Mutating a nanobody against a DUF1843 protein

The starting design is a 119-residue nanobody (VHH), and its target is a DUF1843 domain-containing protein from a Hyphomicrobiales bacterium, possibly just one domain of it. All structures and binding changes here are computed predictions, and none is measured.

Target: MPRAFDPETVKIIALAYDSAWHEIEAASAKPMSPAQRTKASAELTKHLLAAVEGGERDPDKLRLIALESMKTK

Starting nanobody: QVKLEESGGGLVQAGRSLRLSCAASEHISSLFLMGWFRQAPGKERESVAVIFDGGKFTSYADSVKGRFTISRDNAKKTLYLQMNSLKPEDTAVYYCAAHKGGSSSTISWGQGTQVTVSS

Predicted complex (target, then binder):
């Protein structure tokens, strides 16, 4: 499939990232270190992009898929 | 909001190269998303190359893979698009885009720079 994103899809990815990241920070008992933040952000981004490549475009579903994927392992 | 200014567009013959630059008003190393989009006459704007999560993930449109390279210089707050082996189909206005993670859902756009590829 072409990997060209339209601007709406890019906005949807950004919205899902922002909302998922907010939830991760709110659930943290302590502030994350810079290294922890970098690792968590990379994992979140990886799972979001995979879901978008799989065809998902609902920002709420993307947020949930990515958060659930980060809990495994 | 990040201010973005594109430069480097112009008229070039097919098969030749151009490098686009996008100067940002802020440091770019921590931005969640930066990228290049293009819009040809009568078509919707589409992504060409996008860097996610500070460069950990990069996506290219299939039509430009192997020919275009996105890169950045954090010290200069500048995003680049190296466009090699240009084709008439690459003719479009090229836009720089950026988004801060965790602070805003708004995508910041530049004003665009015209690239015209003649056969």
């Amino acid at each position: 499939m072409p990997r060209a994103f339209d601007p709406e899809t890019v906005k949807i990815i950004a919205l899902a990232y922002d909302s998922a990241w907010h939830e991760i920070e709110a659930a943290s008992a302590k502030p994350m270190s810079p290294a922890q933040r970098t690792k968590a952000s990379a994992e979140l981004t990886k799972h979001l992009l995979a879901a978008v490549e799989g065809g998902e475009r609902d920002p709420d579903k993307l947020r949930l898929i990515a958060l659930e994927s980060m809990k495994t392992k | 909001q990040v201010k973005l200014e594109e430069s480097g567009g112009g008229l070039v013959q097919a098969g030749r190269s151009l490098r686009l630059s996008c100067a940002a008003s802020e440091h770019i190393s921590s931005l969640f998303l930066m990228g290049w989009f293009r819009q040809a006459p009568g078509k919707e704007r589409e992504s060409v190359a996008v860097i996610f999560d500070g460069g950990k993930f990069t996506s290219y449109a299939d039509s430009v893979k192997g020919r275009f390279t996105i890169s950045r210089d954090n010290a200069k707050k500048t995003l680049y698009l190296q466009m090699n082996s240009l084709k008439p189909e690459d003719t479009a206005v090229y836009y720089c885009a950026a988004h801060k993670g965790g602070s805003s859902s708004t995508i910041s756009w530049g004003q665009g720079t015209q690239v015209t590829v003649s056969s």

Numbering runs sequentially along each chain rather than by an antibody scheme. The nanobody's framework rests against target F5, P7 and V10. Its CDR1 reaches target V10, I13, Y17 and T45, its CDR2 covers F5, I13 and the helical stretch from S41 to L49, and its CDR3 meets K11, A14 and D18. Each step mutates the nanobody and is compared with the parent sequence, the best design so far.

Step 1. With D53N+G101P in place, the nanobody is predicted to bind more tightly. In CDR2, N53 keeps the aspartate's hydrogen bond to target S41 and trades one to the A42 backbone for bonds to the S41 backbone and T45. An amide can both donate and accept, which may suit these hydroxyls. In CDR3, P101 packs against target Y17, which glycine only grazed. Either could help, and both enter the parent sequence.

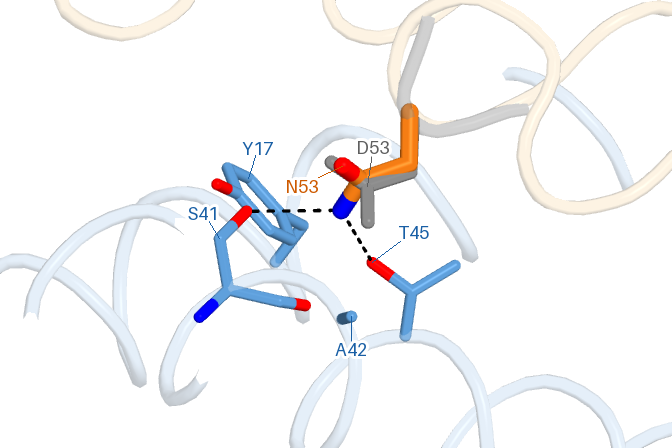
D53N near target S41, A42 and T45, with the old side chain gray, the new one orange and target residues blue. Dashes in these pictures mark polar contacts in a single prediction; the text follows the consensus of the predictions, so the two can differ.

Step 2. All told, the F32Y+K56I variant binds more strongly in the model. In CDR1, Y32 gives up contact with target I13 but stays on Y17 and T45, adding a hydrogen bond to T45. In CDR2, K56 was only brushing target T38, while the nonpolar I56 settles on A42. Their contributions cannot be separated, and both carry forward.

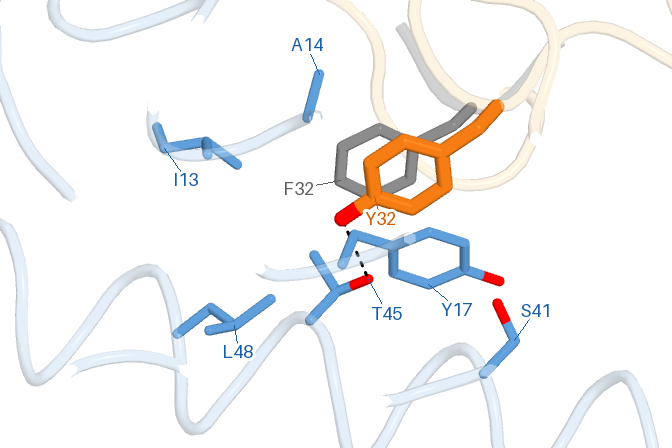
F32Y among target I13, Y17 and T45.

Step 3. The predicted consequence of Y32M+F57S is greatly weakened binding. M32 keeps target Y17 but loses T45. In CDR2, F57 was spanning target M1, A42, T45, K46 and L49, whereas the small serine hardly reaches L49. Uncovering that broad patch is a plausible cost. The parent sequence stays.

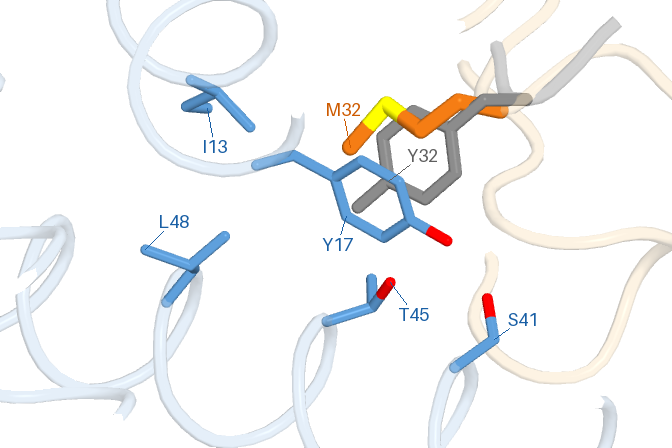
Y32M beside target Y17 and T45.

Step 4. Y32R+F52L makes predicted binding much weaker. R32 leaves target T45 and forms a salt bridge with D18. In CDR2, leucine only skims target I13 and T45, where F52 packed against both as well as F5 and L49. Nanobody N53 also loses hydrogen bonds. The new charge pair apparently cannot repay these losses, and neither mutation is kept.

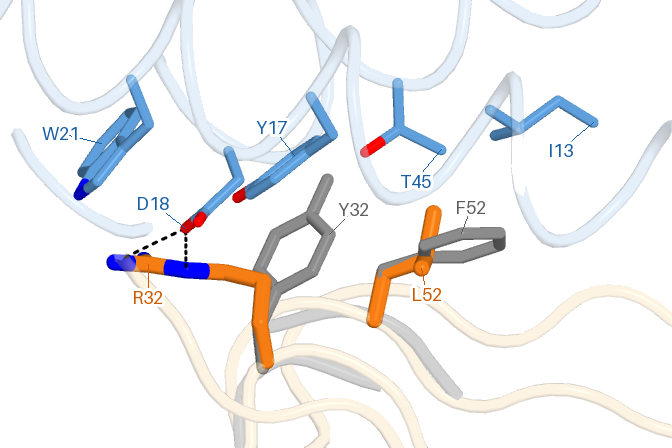
Y32R+F52L near target I13, Y17, D18 and T45, with the old nanobody laid onto the new pose.

Step 5. For the Y32S+G102S variant, predicted affinity falls sharply. S32 touches target Y17 but no longer T45. In CDR3, S102 lacks the backbone hydrogen bond that glycine made to target D18, perhaps because a side chain restricts the loop's shape. Nanobody F52 and F57 shed some packing too. The pair is dropped.

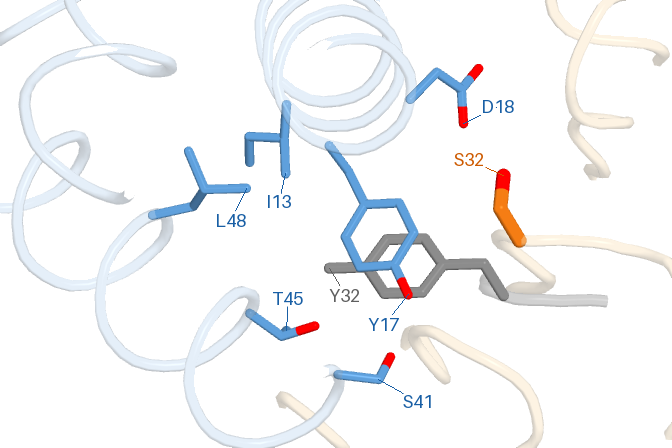
Y32S near target Y17, D18 and T45.

Step 6. From what the model says, Y32K+F52L likely diminishes binding greatly. The aromatic packing on target Y17, T45, F5, I13 and L49 is at stake, but the variant has no reliable pose, so its contacts cannot explain the result. Both variants carrying F52L fare badly, though each also places a positive charge at position 32. The parent sequence stands.

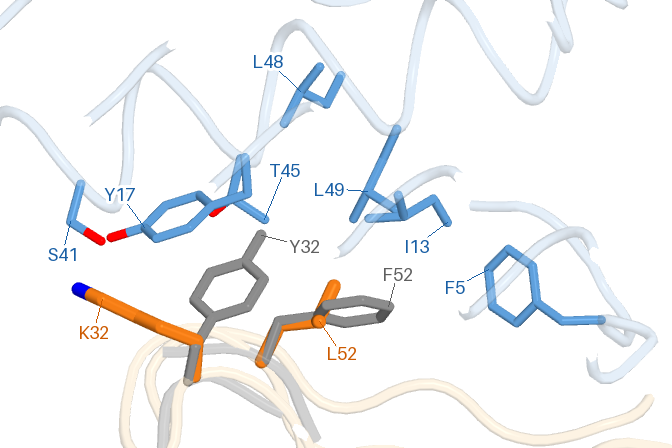
Y32K+F52L near target F5, I13, Y17, T45 and L49, with the variant laid onto the earlier design's pose.

Step 7. Given S104N+S105G, the nanobody is expected to bind more tightly. Neither CDR3 serine had a steady contact. Now the backbones of S103, N104 and G105 hydrogen-bond to target D18, and G105 also bonds to K11. Asparagine and glycine both tolerate unusual backbone angles, which may let the loop curl around the carboxylate. Both join the parent sequence.

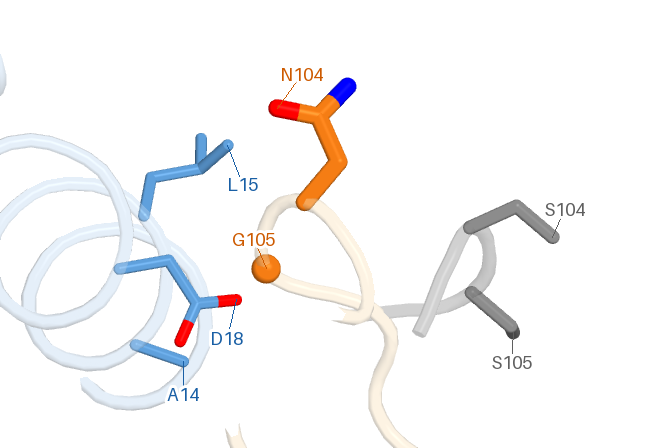
S104N+S105G near target A14, L15 and D18, with the old nanobody laid onto the new pose.

Step 8. Overall, the F57S+G105Y variant binds far more weakly in the prediction. S57 again leaves the phenylalanine's patch largely bare. Y105 packs against target L15 and D18, but the glycine's backbone bonds to K11 and D18 disappear, along with that of nanobody S103. With both regions disturbed, the blame cannot be divided. Neither mutation is retained.

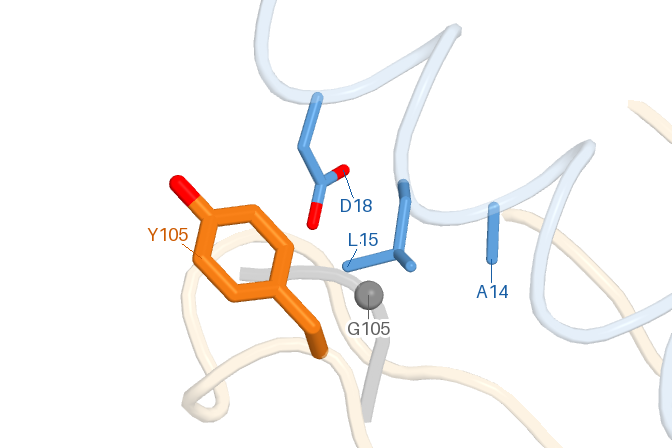
G105Y beside target A14, L15 and D18.

Step 9. The computed consequence of V50P+F57V is severely weakened binding. CDR2 position 50 only grazes target F5 before and after, while V57 holds none of the phenylalanine's contacts. Hydrophobicity without reach seems insufficient, although proline may also distort the strand. Nanobody N53 loses its bond to target T45, and the parent sequence is unchanged.

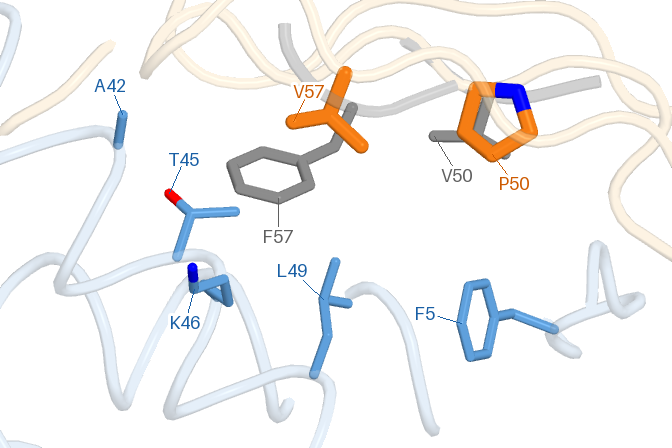
V50P+F57V near target F5, A42, T45, K46 and L49.

Step 10. Y32Q+N104D makes little difference to predicted binding. Q32 preserves the packing on target Y17 and the hydrogen bond to T45, suggesting that a ring is dispensable here. D104 still bonds to target D18 through its backbone, which may explain why a like charge is tolerated. With no clear gain, the parent sequence remains.

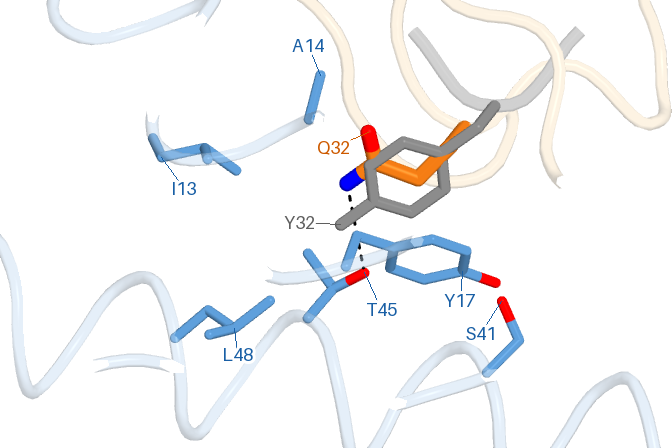
Y32Q beside target Y17 and T45.

Step 11. For F57E+S103G, modelled affinity falls. E57 retains only target L49 from the phenylalanine's patch, and forms no salt bridge with nearby K46. G103 keeps the serine's backbone bond to target D18, so position 57 is the likelier cause. Both are set aside.

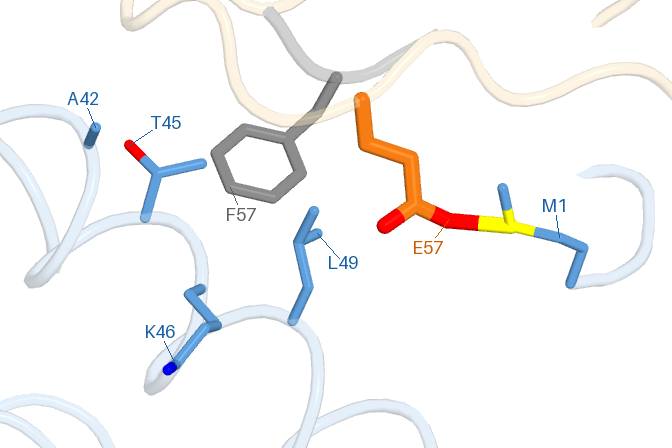
F57E near target A42, T45, K46 and L49.

Step 12. According to the model, L33F+N53H likely diminishes binding. In CDR1, F33 sits on target V10 just as leucine did. The bulkier H53 packs against target T38, S41 and A42 and still bonds to S41, but loses its hold on T45. Bridging those hydroxyls may matter more than the extra packing. The pair is not kept.

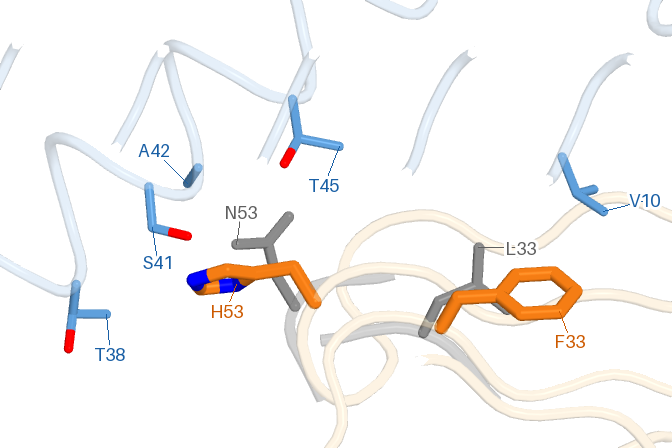
L33F+N53H near target V10, T38, S41, A42 and T45.

Step 13. With Y32R+I107N, the nanobody is predicted to bind far more loosely. In the parent sequence, Y32 lies on target Y17 and T45, and CDR3's I107 on V10 and K11. A short polar asparagine would plausibly serve that latter patch poorly, but no trustworthy pose emerges to show it. Both mutations are discarded.

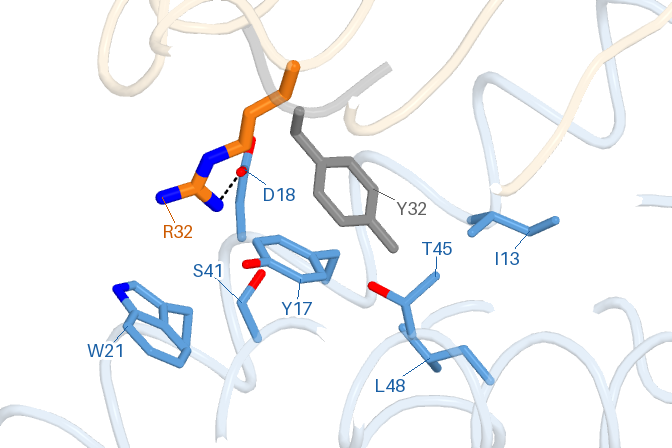
Y32R near target Y17, D18 and T45.

Step 14. Taken together, G105Y+I107Y gives much weaker computed binding. Y107 keeps the isoleucine's packing and adds hydrogen bonds to the backbone of target V10 and K11, while Y105 lies on L15 and D18. Yet nanobody residues 102 to 105 all lose their backbone bonds to D18, which probably outweighs the additions. The parent sequence holds.

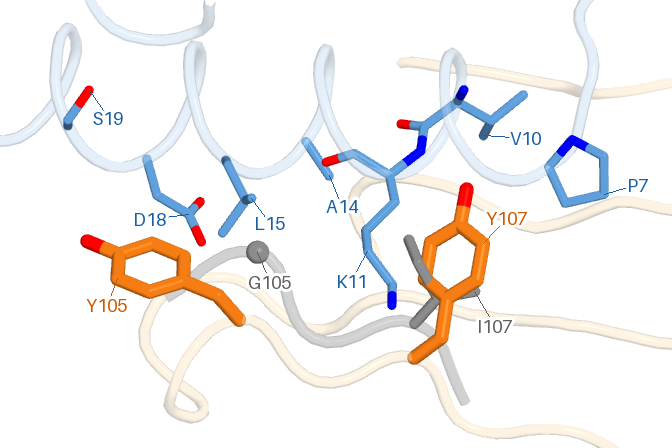
G105Y+I107Y near target V10, K11, L15 and D18.

Step 15. The expected consequence of L33E+N53G is greatly weakened binding. E33 leaves target V10 for Y17 and T45, and nanobody Y32 loses its contacts there, suggesting a rearranged CDR1. G53 has no side chain to bond with target S41 and T45. Neither mutation goes forward.

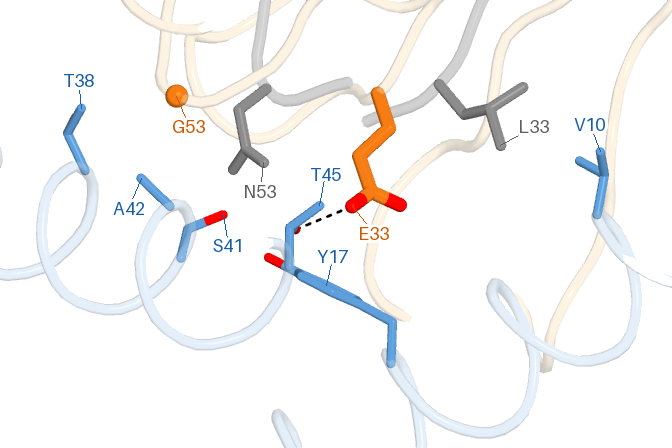
L33E+N53G near target V10, Y17, S41 and T45.

Step 16. Y32L+L33M makes modelled binding stronger. L32 stays on target Y17 but gives up T45, and M33 has only a glancing contact with V10, where leucine packed. Nanobody P101 regains packing on Y17, but the contacts do not really explain the improvement. Both mutations enter the parent sequence.

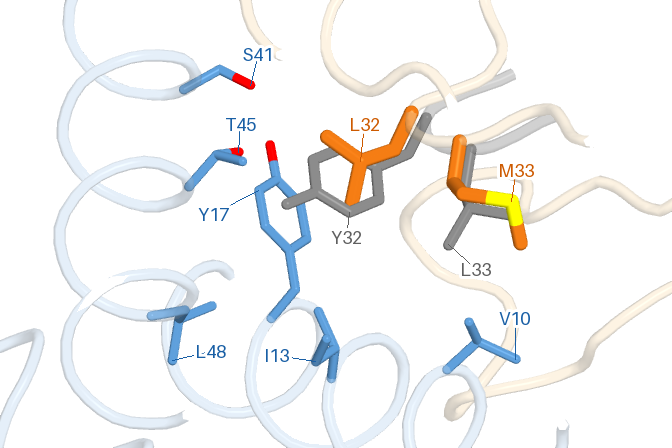
Y32L+L33M near target V10, Y17 and T45.

Step 17. For the T58Y+G105I variant, predicted affinity falls. CDR2 position 58 scarcely meets target M1 with either side chain. I105 loses the glycine's bonds to target K11 and D18, and nanobody S103 and N104 release D18 too, although T106 picks up K11 and L15. Bulk at 105 again seems to upset the loop, and the pair is dropped.

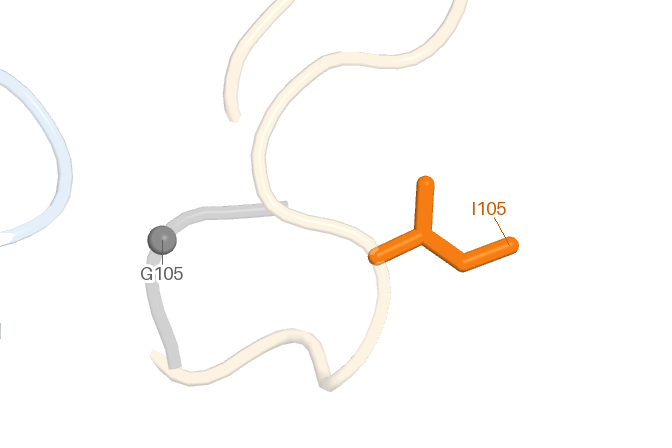
G105I, with the old nanobody laid onto the new pose and no target residue close enough to be drawn.

The best design is the one from step 16, carrying F32L+L33M+D53N+K56I+G101P+S104N+S105G relative to the start. Its interface is modelled with confidence, and it is predicted to bind far better than the starting nanobody.

Final nanobody: QVKLEESGGGLVQAGRSLRLSCAASEHISSLLMMGWFRQAPGKERESVAVIFNGGIFTSYADSVKGRFTISRDNAKKTLYLQMNSLKPEDTAVYYCAAHKPGSNGTISWGQGTQVTVSS

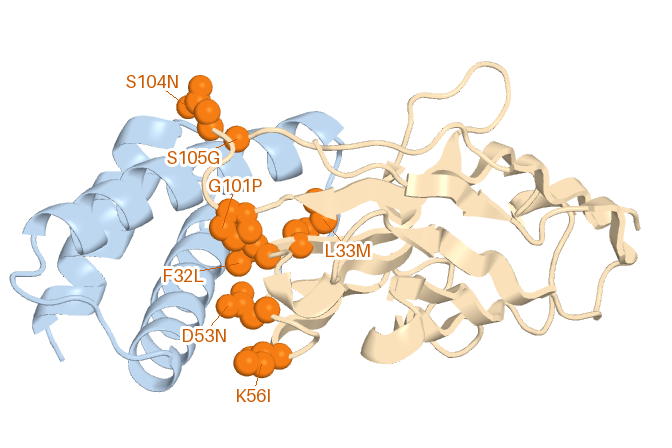
The whole final complex, with the target pale blue, the nanobody pale orange and side chains that differ from the start as orange spheres.

For this target, the predictions favor large aromatic side chains at nanobody positions 52 and 57, covering target F5, I13, A42, T45, K46 and L49, and an asparagine at 53 bridging S41 and T45. They favor a CDR3 that offers its backbone to target D18, with glycines at 102 and 105, flanked by P101 on Y17 and a nonpolar I107 on V10 and K11. Position 32 is more permissive, with leucine, tyrosine and glutamine all workable against target Y17. Nanobody H99 and framework residues F37, R45, S47 and W109 also contribute contacts but go untested. Because mutations always come in pairs, individual assignments remain inferences. The predictions disfavor smaller side chains at 52 or 57, charge at 33 or 57, positive charge at 32, and bulk at 105 that costs the loop its backbone bonds to target D18.